# Reading an antibody interface with arsenate reductase

The starting design is an antibody Fv that sits across two helical stretches and an adjoining loop of its target, arsenate reductase (glutaredoxin) from Haloferacaceae.

Target: MVDYVKLGFVCVQNAGRSQMSVAFAKRERKERGLEDKVEVLTGGTHPADEVHPEVVEAMQEVGIDISTQEPQEVSTGELNECDVVATMGCSTLELDADVEVRDWALDDPHGQDMETVRAIRDEIEQRVTDLFDEYVSE

Starting design: VH: EVQLVESGAEVKKPGSSVKVSCKASGGTFRDFVLSWVRQAPGQGLEWMGRIIIKFGTTRYAQKFQGRVTITADESTSTAYMELSSLRSEDTAVYYCAREVDLDNIFYIYYWGQGTTVTVSS VL: QSALTQPASVSGSLGQSVTISCTGTSSDVRRPAYYSWYQQHPGKAPNLMIYDTNRASGVSNRFSGSKSGNTASLTISGLQAEDEADYYCSSLLQSGDFVFGGGTKLTVL

The two are predicted to dock like this:
Amino acid sequence: MVDYVKLGFVCVQNAGRSQMSVAFAKRERKERGLEDKVEVLTGGTHPADEVHPEVVEAMQEVGIDISTQEPQEVSTGELNECDVVATMGCSTLELDADVEVRDWALDDPHGQDMETVRAIRDEIEQRVTDLFDEYVSE
Amino acid sequence: EVQLVESGAEVKKPGSSVKVSCKASGGTFRDFVLSWVRQAPGQGLEWMGRIIIKFGTTRYAQKFQGRVTITADESTSTAYMELSSLRSEDTAVYYCAREVDLDNIFYIYYWGQGTTVTVSS
Amino acid sequence: QSALTQPASVSGSLGQSVTISCTGTSSDVRRPAYYSWYQQHPGKAPNLMIYDTNRASGVSNRFSGSKSGNTASLTISGLQAEDEADYYCSSLLQSGDFVFGGGTKLTVL
């Protein structure tokens, strides 16, 4: 049985890694029927103006549309409400002790060739799946 | 409310090109993702490619790579599909179609009325 | 030939139910697979009926979709003459391209 859980996904710009992460988390939530049990949050410490085109292309290849997502800033107050926060290439945040922080040391896909962007996407997909298996059950 | 109106029927000679237009209304065109799908007489549907208008990013089915070019003009809310080096096998109805995000997944949803392109000598 | 296999034709009597299958191979179709179903009357553009397992806006509840493993199914209950049409399934290939099944002609007897 799944207790209510809140997951945060954070990078610097909220235009690549964290946008891919939250999109896969929403898909996992849907596939597992967990819309009433799982809340997801994403943002950046210094958000960009828009998502990166190479990331949009890579996500389209797996049938997911992030093209209209708007990068947003996330506060430490918002992150402290999460049970787990995954950080992706941003500096260590000072969060409350009861928030579990996971450092997903993922390369920045921005400006990389599509083979590299796809590899980062696939890594994120696996890490999100593993996170759901660990904290959230069907 | 989304409407996709395609250009009129065309008759072309082998070896020439055709450029079909698709004028969109009923939404924010910049946010559209448009596919092109064709259907030869008596045959099934065949996906040709797509454009993500916001970024101008295209993807083409392998069969058409090198012959198809999909473009968009935001100032007129119009997308274009150009198919070059036409052959008789390219005789078909050509549809533009809008992909939409439903539950975070793309699906082809709104369809134009279709443009008949006939390739004959 | 298509990565999505549909029967070429199915038939059913007025008021009965029919089911049209669509099977993809795990080597060709992007996983998890999200199938969609289109109805096409002669001379008309296709019309989206089902996305994944949900009805598109305005589609009668006589149409339902399901999936199990590599197979999606479109079920039409309470068959009416107007249901006589071609039906196509669609999904993504591993490459990220959309693909359509070969189509199924439904005849209402």

Numbering runs sequentially along each chain, without an antibody scheme. Heavy-chain Phe106 lies against target Gln60, Gly63, Ile64 and Asp65, sharing a backbone hydrogen bond with Gly63. Light-chain Tyr34 meets target Arg27 and Glu31, while light-chain Asp52 forms a salt bridge with target Lys30.

All structures and binding outcomes here are computer predictions, not measurements. Each variant is compared with the parent, the best design up to that point.

## Light-chain p.Gln94Arg

Light-chain Gln94, in CDR-L3, has no consistent contact with the target. With arginine here, predicted binding is much stronger, and the variant becomes the parent.

The arginine forms salt bridges with target Glu28, Glu31 and Glu125 and a hydrogen bond with Thr129. Those acidic partners probably outweigh repulsion from target Arg27, which it also touches. The antibody shifts, losing some heavy-chain contacts but gaining others, including a backbone hydrogen bond between heavy-chain Asn104 and target Asp65.

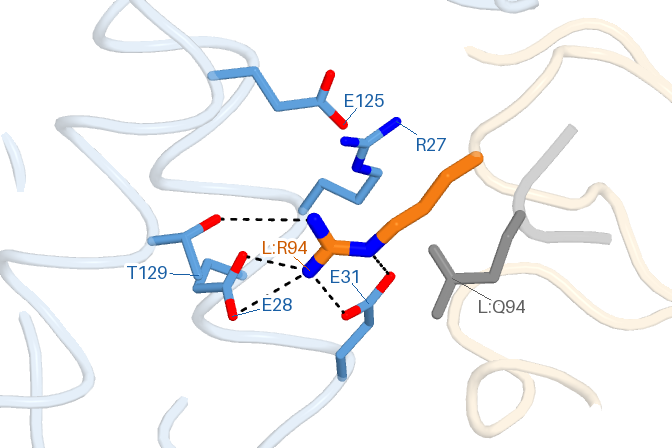
Light-chain p.Gln94Arg is overlaid in the new pose, with the old side chain gray, the new one orange, and target Arg27, Glu28, Glu31, Glu125 and Thr129 blue. Only one of the repeated predictions is pictured each time, with dashes for its possible hydrogen bonds; the text follows the consensus of the predictions, so the two can differ.

## Heavy-chain p.Asp101Tyr / light-chain p.Tyr34Gln

Heavy-chain Asp101 touches the similarly charged target Asp65, and light-chain Tyr34 rests on target Arg27 and Lys30. Replacing both ranks far lower.

The antibody can no longer be placed reliably, so there are no new contacts to interpret, and neither substitution can be blamed alone.

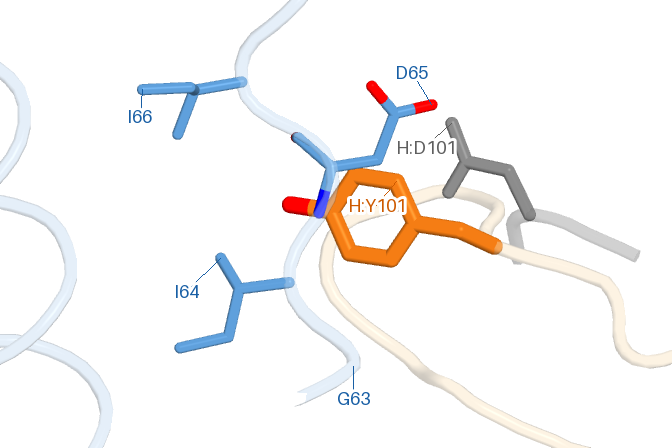
Heavy-chain p.Asp101Tyr is laid onto the parent's pose beside target Gly63, Ile64, Asp65 and Ile66.

## Light-chain p.Pro32Ile

In the parent, light-chain Pro32 has no lasting target partner. Isoleucine is predicted to boost binding and is carried forward.

It only grazes target Glu31, but neighbouring light-chain Arg31 gains contact with target Arg32. Removing proline's backbone constraint may let CDR-L1 settle against the helix.

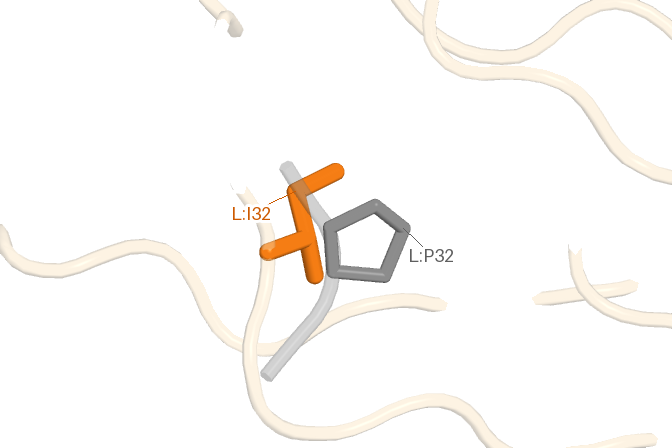
The close-up shows light-chain p.Pro32Ile, with no target residue near enough to draw.

## Heavy-chain p.Ile52Ser

Heavy-chain Ile52 leans on target Gln60 and Glu61. Serine leaves predicted binding about the same, so the parent stays.

The small hydroxyl side chain hydrogen-bonds to target Gln60, while heavy-chain Phe55 picks up target Val56 and Gln60. These gains plausibly offset the lost hydrophobic packing.

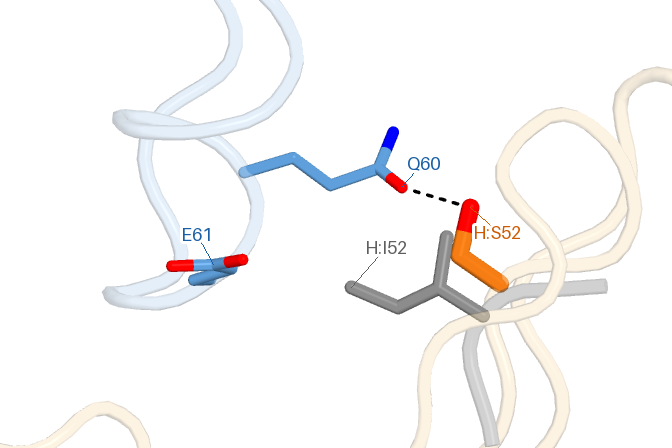
Heavy-chain p.Ile52Ser appears with target Gln60 and Glu61.

## Heavy-chain p.Phe55Val / light-chain p.Arg31Pro

Heavy-chain Phe55 contacts target Glu57, and light-chain Arg31 lies along target Glu31 and Arg32. Together, the substitutions are expected to hurt binding badly.

In a shifted pose, the valine meets target Pro53 and Val56, and the proline keeps only Glu31. Heavy-chain Ile52, Ile105 and Phe106 each lose a contact. This wider loosening may explain the drop, though the two substitutions' effects cannot be separated.

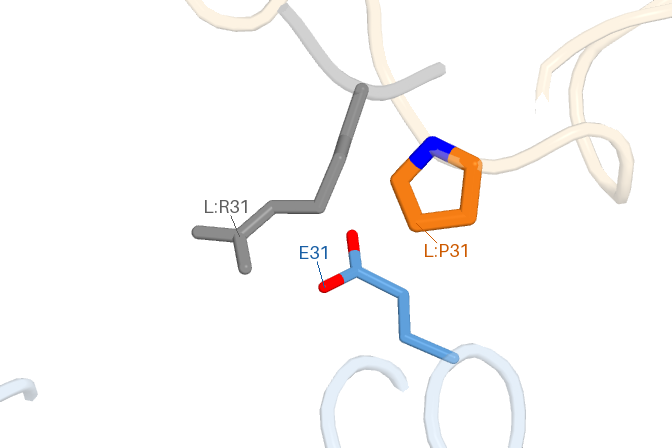
Light-chain p.Arg31Pro is overlaid in the new pose near target Glu31.

## Light-chain p.Gly96Glu

Light-chain Gly96 just brushes target Glu61 and Val62. Predicted binding is much weaker with glutamate.

The new side chain presses against both residues, but contacts with target Arg32, Gly63 and Ile64 are lost elsewhere. Added bulk and a negative charge beside target Glu61 probably make a poor fit.

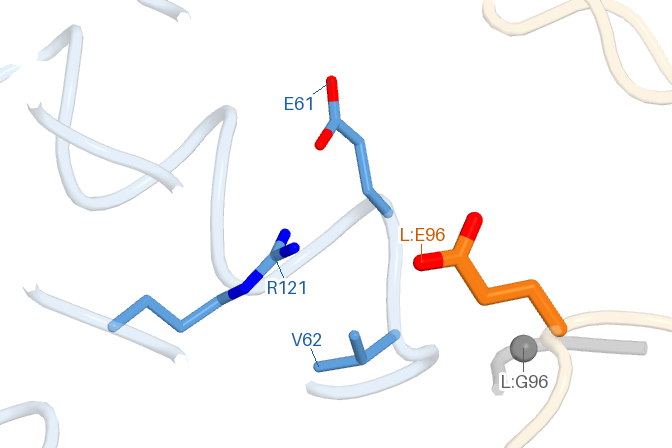
Light-chain p.Gly96Glu is shown with target Glu61, Val62 and Arg121.

## Heavy-chain p.Phe55Tyr / p.Asn104Gly

Heavy-chain Phe55 touches target Glu57, while heavy-chain Asn104 makes two hydrogen bonds to the backbone of target Asp65. This variant ranks about level with the parent and is not kept.

Tyrosine preserves the Glu57 contact, and glycine retains the backbone-to-backbone bond, which needs no side chain. The asparagine's additional bond seems dispensable in this pairing.

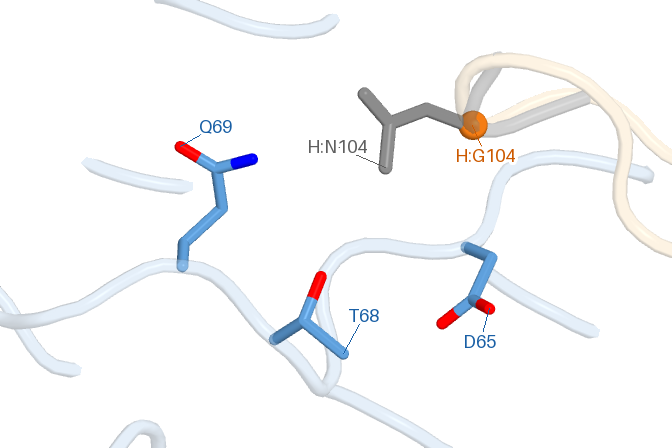
Heavy-chain p.Asn104Gly appears beside target Asp65, Thr68 and Gln69.

## Light-chain p.Tyr34Ala / p.Leu93Asp

Light-chain Tyr34 covers target Arg27 and Lys30, whereas light-chain Leu93 scarcely reaches target Val62. The pair is predicted to diminish binding sharply.

Neither new residue holds a contact, the pose moves, and heavy-chain Phe106 loses its packing against target Gly63. Losing the aromatic ring, adding an acid near an acidic surface, or both could be responsible.

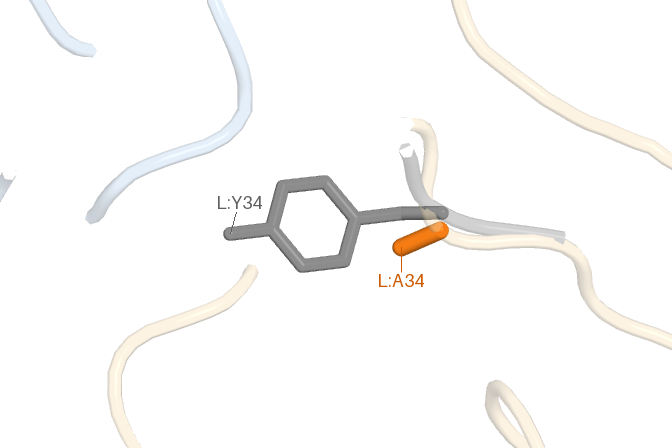
Light-chain p.Tyr34Ala is overlaid in the new pose, with no target residue close enough to show.

## Heavy-chain p.Ile52Ser / light-chain p.Arg31Tyr

Heavy-chain Ile52 contacts target Gln60 and Glu61, and light-chain Arg31 contacts target Glu31 and Arg32. Predicted binding hardly moves when both are replaced, and the parent stands.

Serine again hydrogen-bonds to Gln60, and tyrosine keeps the Glu31 contact. Since the serine alone was also neutral, light-chain position 31 appears not to need a positive charge.

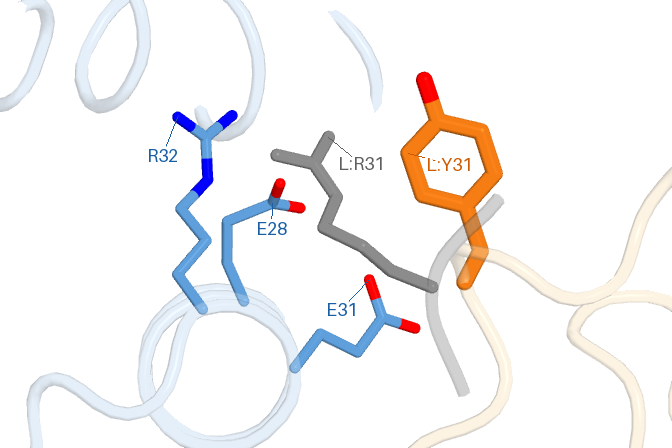
Light-chain p.Arg31Tyr is drawn with target Glu28, Glu31 and Arg32.

## Light-chain p.Tyr34Trp

The ring of light-chain Tyr34 rests against target Arg27 and Lys30. Tryptophan is expected neither to help nor to hurt, and is not adopted.

It touches the same two residues. Either aromatic ring seems to offer a suitable flat surface for these long, positively charged side chains.

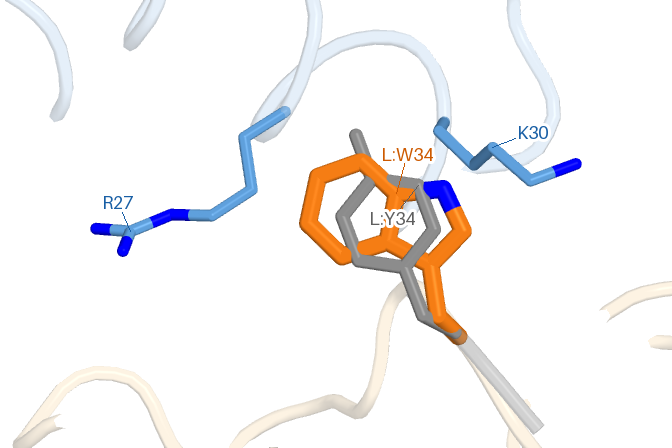
Light-chain p.Tyr34Trp is shown beside target Arg27 and Lys30.

## Light-chain p.Arg94Glu

In the current parent, light-chain Arg94 touches target Arg27 and forms salt bridges with Glu28 and Glu31. Reversing its charge ranks far lower.

Glutamate finds no stable partner, and light-chain Arg31 loses its packing against target Glu31 and Arg32. The acidic patch that attracts arginine probably repels its replacement.

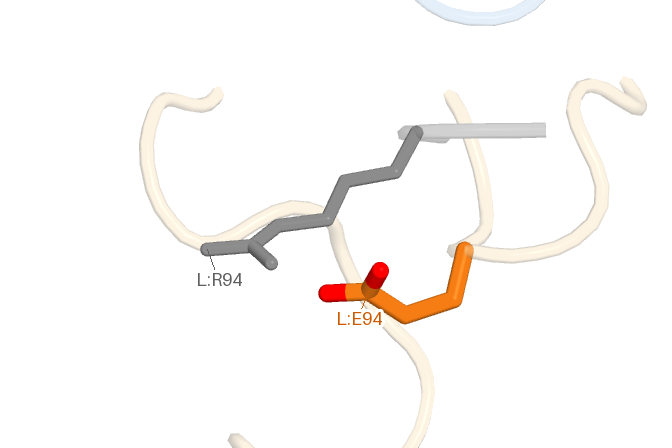
Light-chain p.Arg94Glu is overlaid in the new pose, with no target residue within drawing range.

## Heavy-chain p.Phe106Leu

Heavy-chain Phe106 spans target Gln60, Gly63, Ile64 and Asp65. With leucine, predicted binding is essentially unchanged, and the parent is retained.

Leucine gives up Gln60 and Ile64 but still touches Gly63 and Asp65, and the backbone hydrogen bond to Gly63 survives. These may matter more than the ring's extra reach.

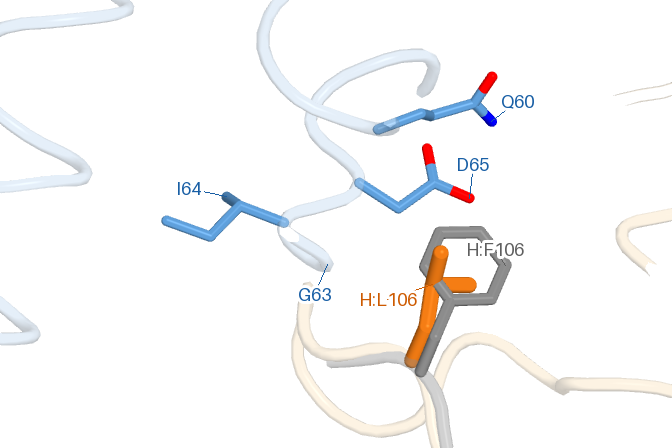
Heavy-chain p.Phe106Leu appears with target Gln60, Gly63, Ile64 and Asp65.

## Light-chain p.Ala33Lys

Light-chain Ala33 sits against target Lys30 and Glu31. Lysine here is predicted to diminish binding greatly.

It only skims Glu31, and light-chain Arg31 comes away from target Glu31 and Arg32. A long, positive side chain is probably hard to accommodate beside target Lys30, even with an acid nearby.

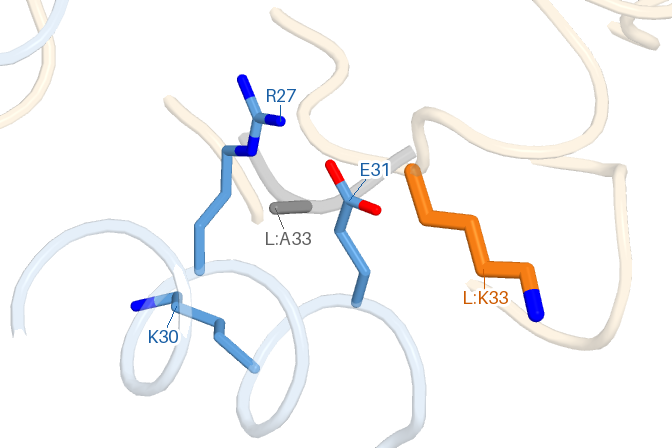
Light-chain p.Ala33Lys is drawn with target Arg27, Lys30 and Glu31.

## Light-chain p.Leu92Lys

Light-chain Leu92 contacts target Gly63. The lysine variant ranks lower.

It still reaches Gly63, although light-chain Arg31 loses contact with target Arg32. These small changes explain little, but partly burying a charge where leucine sat could be costly.

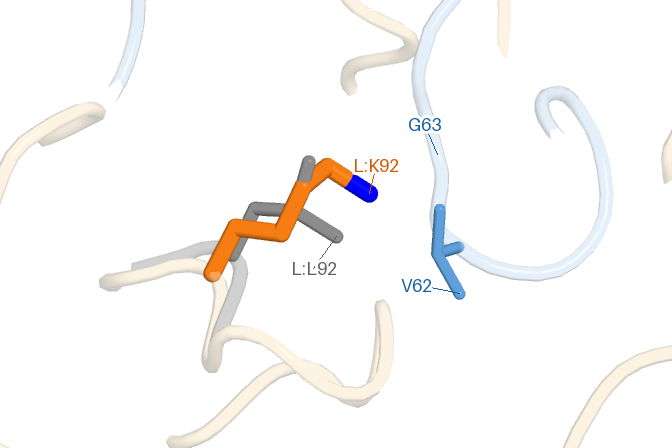
Light-chain p.Leu92Lys is shown near target Val62 and Gly63.

## Heavy-chain p.Phe55Pro / p.Asp101Pro

Heavy-chain Phe55 meets target Glu57, and heavy-chain Asp101 lies against target Asp65. The two prolines are expected to help binding, and both are kept.

Each touches the same target residue as before, while heavy-chain Ile105 loses contact with target Ile64. Relief of the repulsion between the aspartates is a plausible cause, as is stiffening of the loops, but neither proline is tested alone.

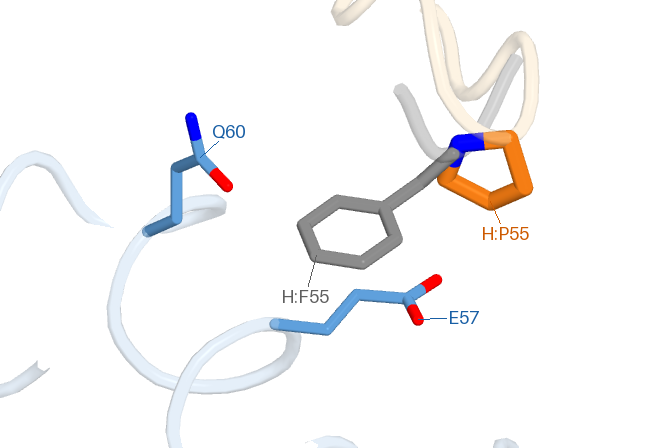
Heavy-chain p.Phe55Pro appears beside target Glu57 and Gln60.

## The resulting design and what the target wants

The best design combines light-chain p.Pro32Ile / p.Gln94Arg with heavy-chain p.Phe55Pro / p.Asp101Pro. It ranks far higher than the start, and its interface is confidently predicted.

Final design: VH: EVQLVESGAEVKKPGSSVKVSCKASGGTFRDFVLSWVRQAPGQGLEWMGRIIIKPGTTRYAQKFQGRVTITADESTSTAYMELSSLRSEDTAVYYCAREVPLDNIFYIYYWGQGTTVTVSS VL: QSALTQPASVSGSLGQSVTISCTGTSSDVRRIAYYSWYQQHPGKAPNLMIYDTNRASGVSNRFSGSKSGNTASLTISGLQAEDEADYYCSSLLRSGDFVFGGGTKLTVL

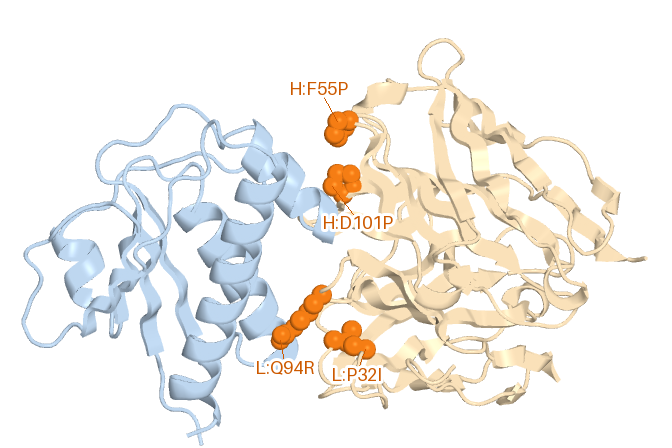
The whole final complex shows the target in pale blue, the binder in pale orange, and side chains that differ from the start as orange spheres.

The predictions most clearly favor arginine at light-chain position 94, paired with target Glu28 and Glu31. Around target Lys30, they favor a small residue at light-chain 33 and accept tyrosine or tryptophan at light-chain 34, with light-chain Asp52 supplying a salt bridge. Isoleucine is preferred to proline at light-chain 32, perhaps through loop shape.

Along the target loop, heavy-chain positions 104 and 106 provide backbone hydrogen bonds to Asp65 and Gly63, with some freedom in their side chains. Hydrophobic leucine suits light-chain 92. Heavy-chain 52 can meet target Gln60 through either packing or a hydrogen bond, and prolines at heavy-chain 55 and 101 are favored as a pair.

The predictions argue against glutamate at light-chain 94 or 96 and lysine at light-chain 33 or 92. Removing the ring at light-chain 34 or putting proline at light-chain 31 also looks risky, though that evidence comes only from double substitutions. Even on this acid-rich surface, added positive charge is favored only where it reaches a partner.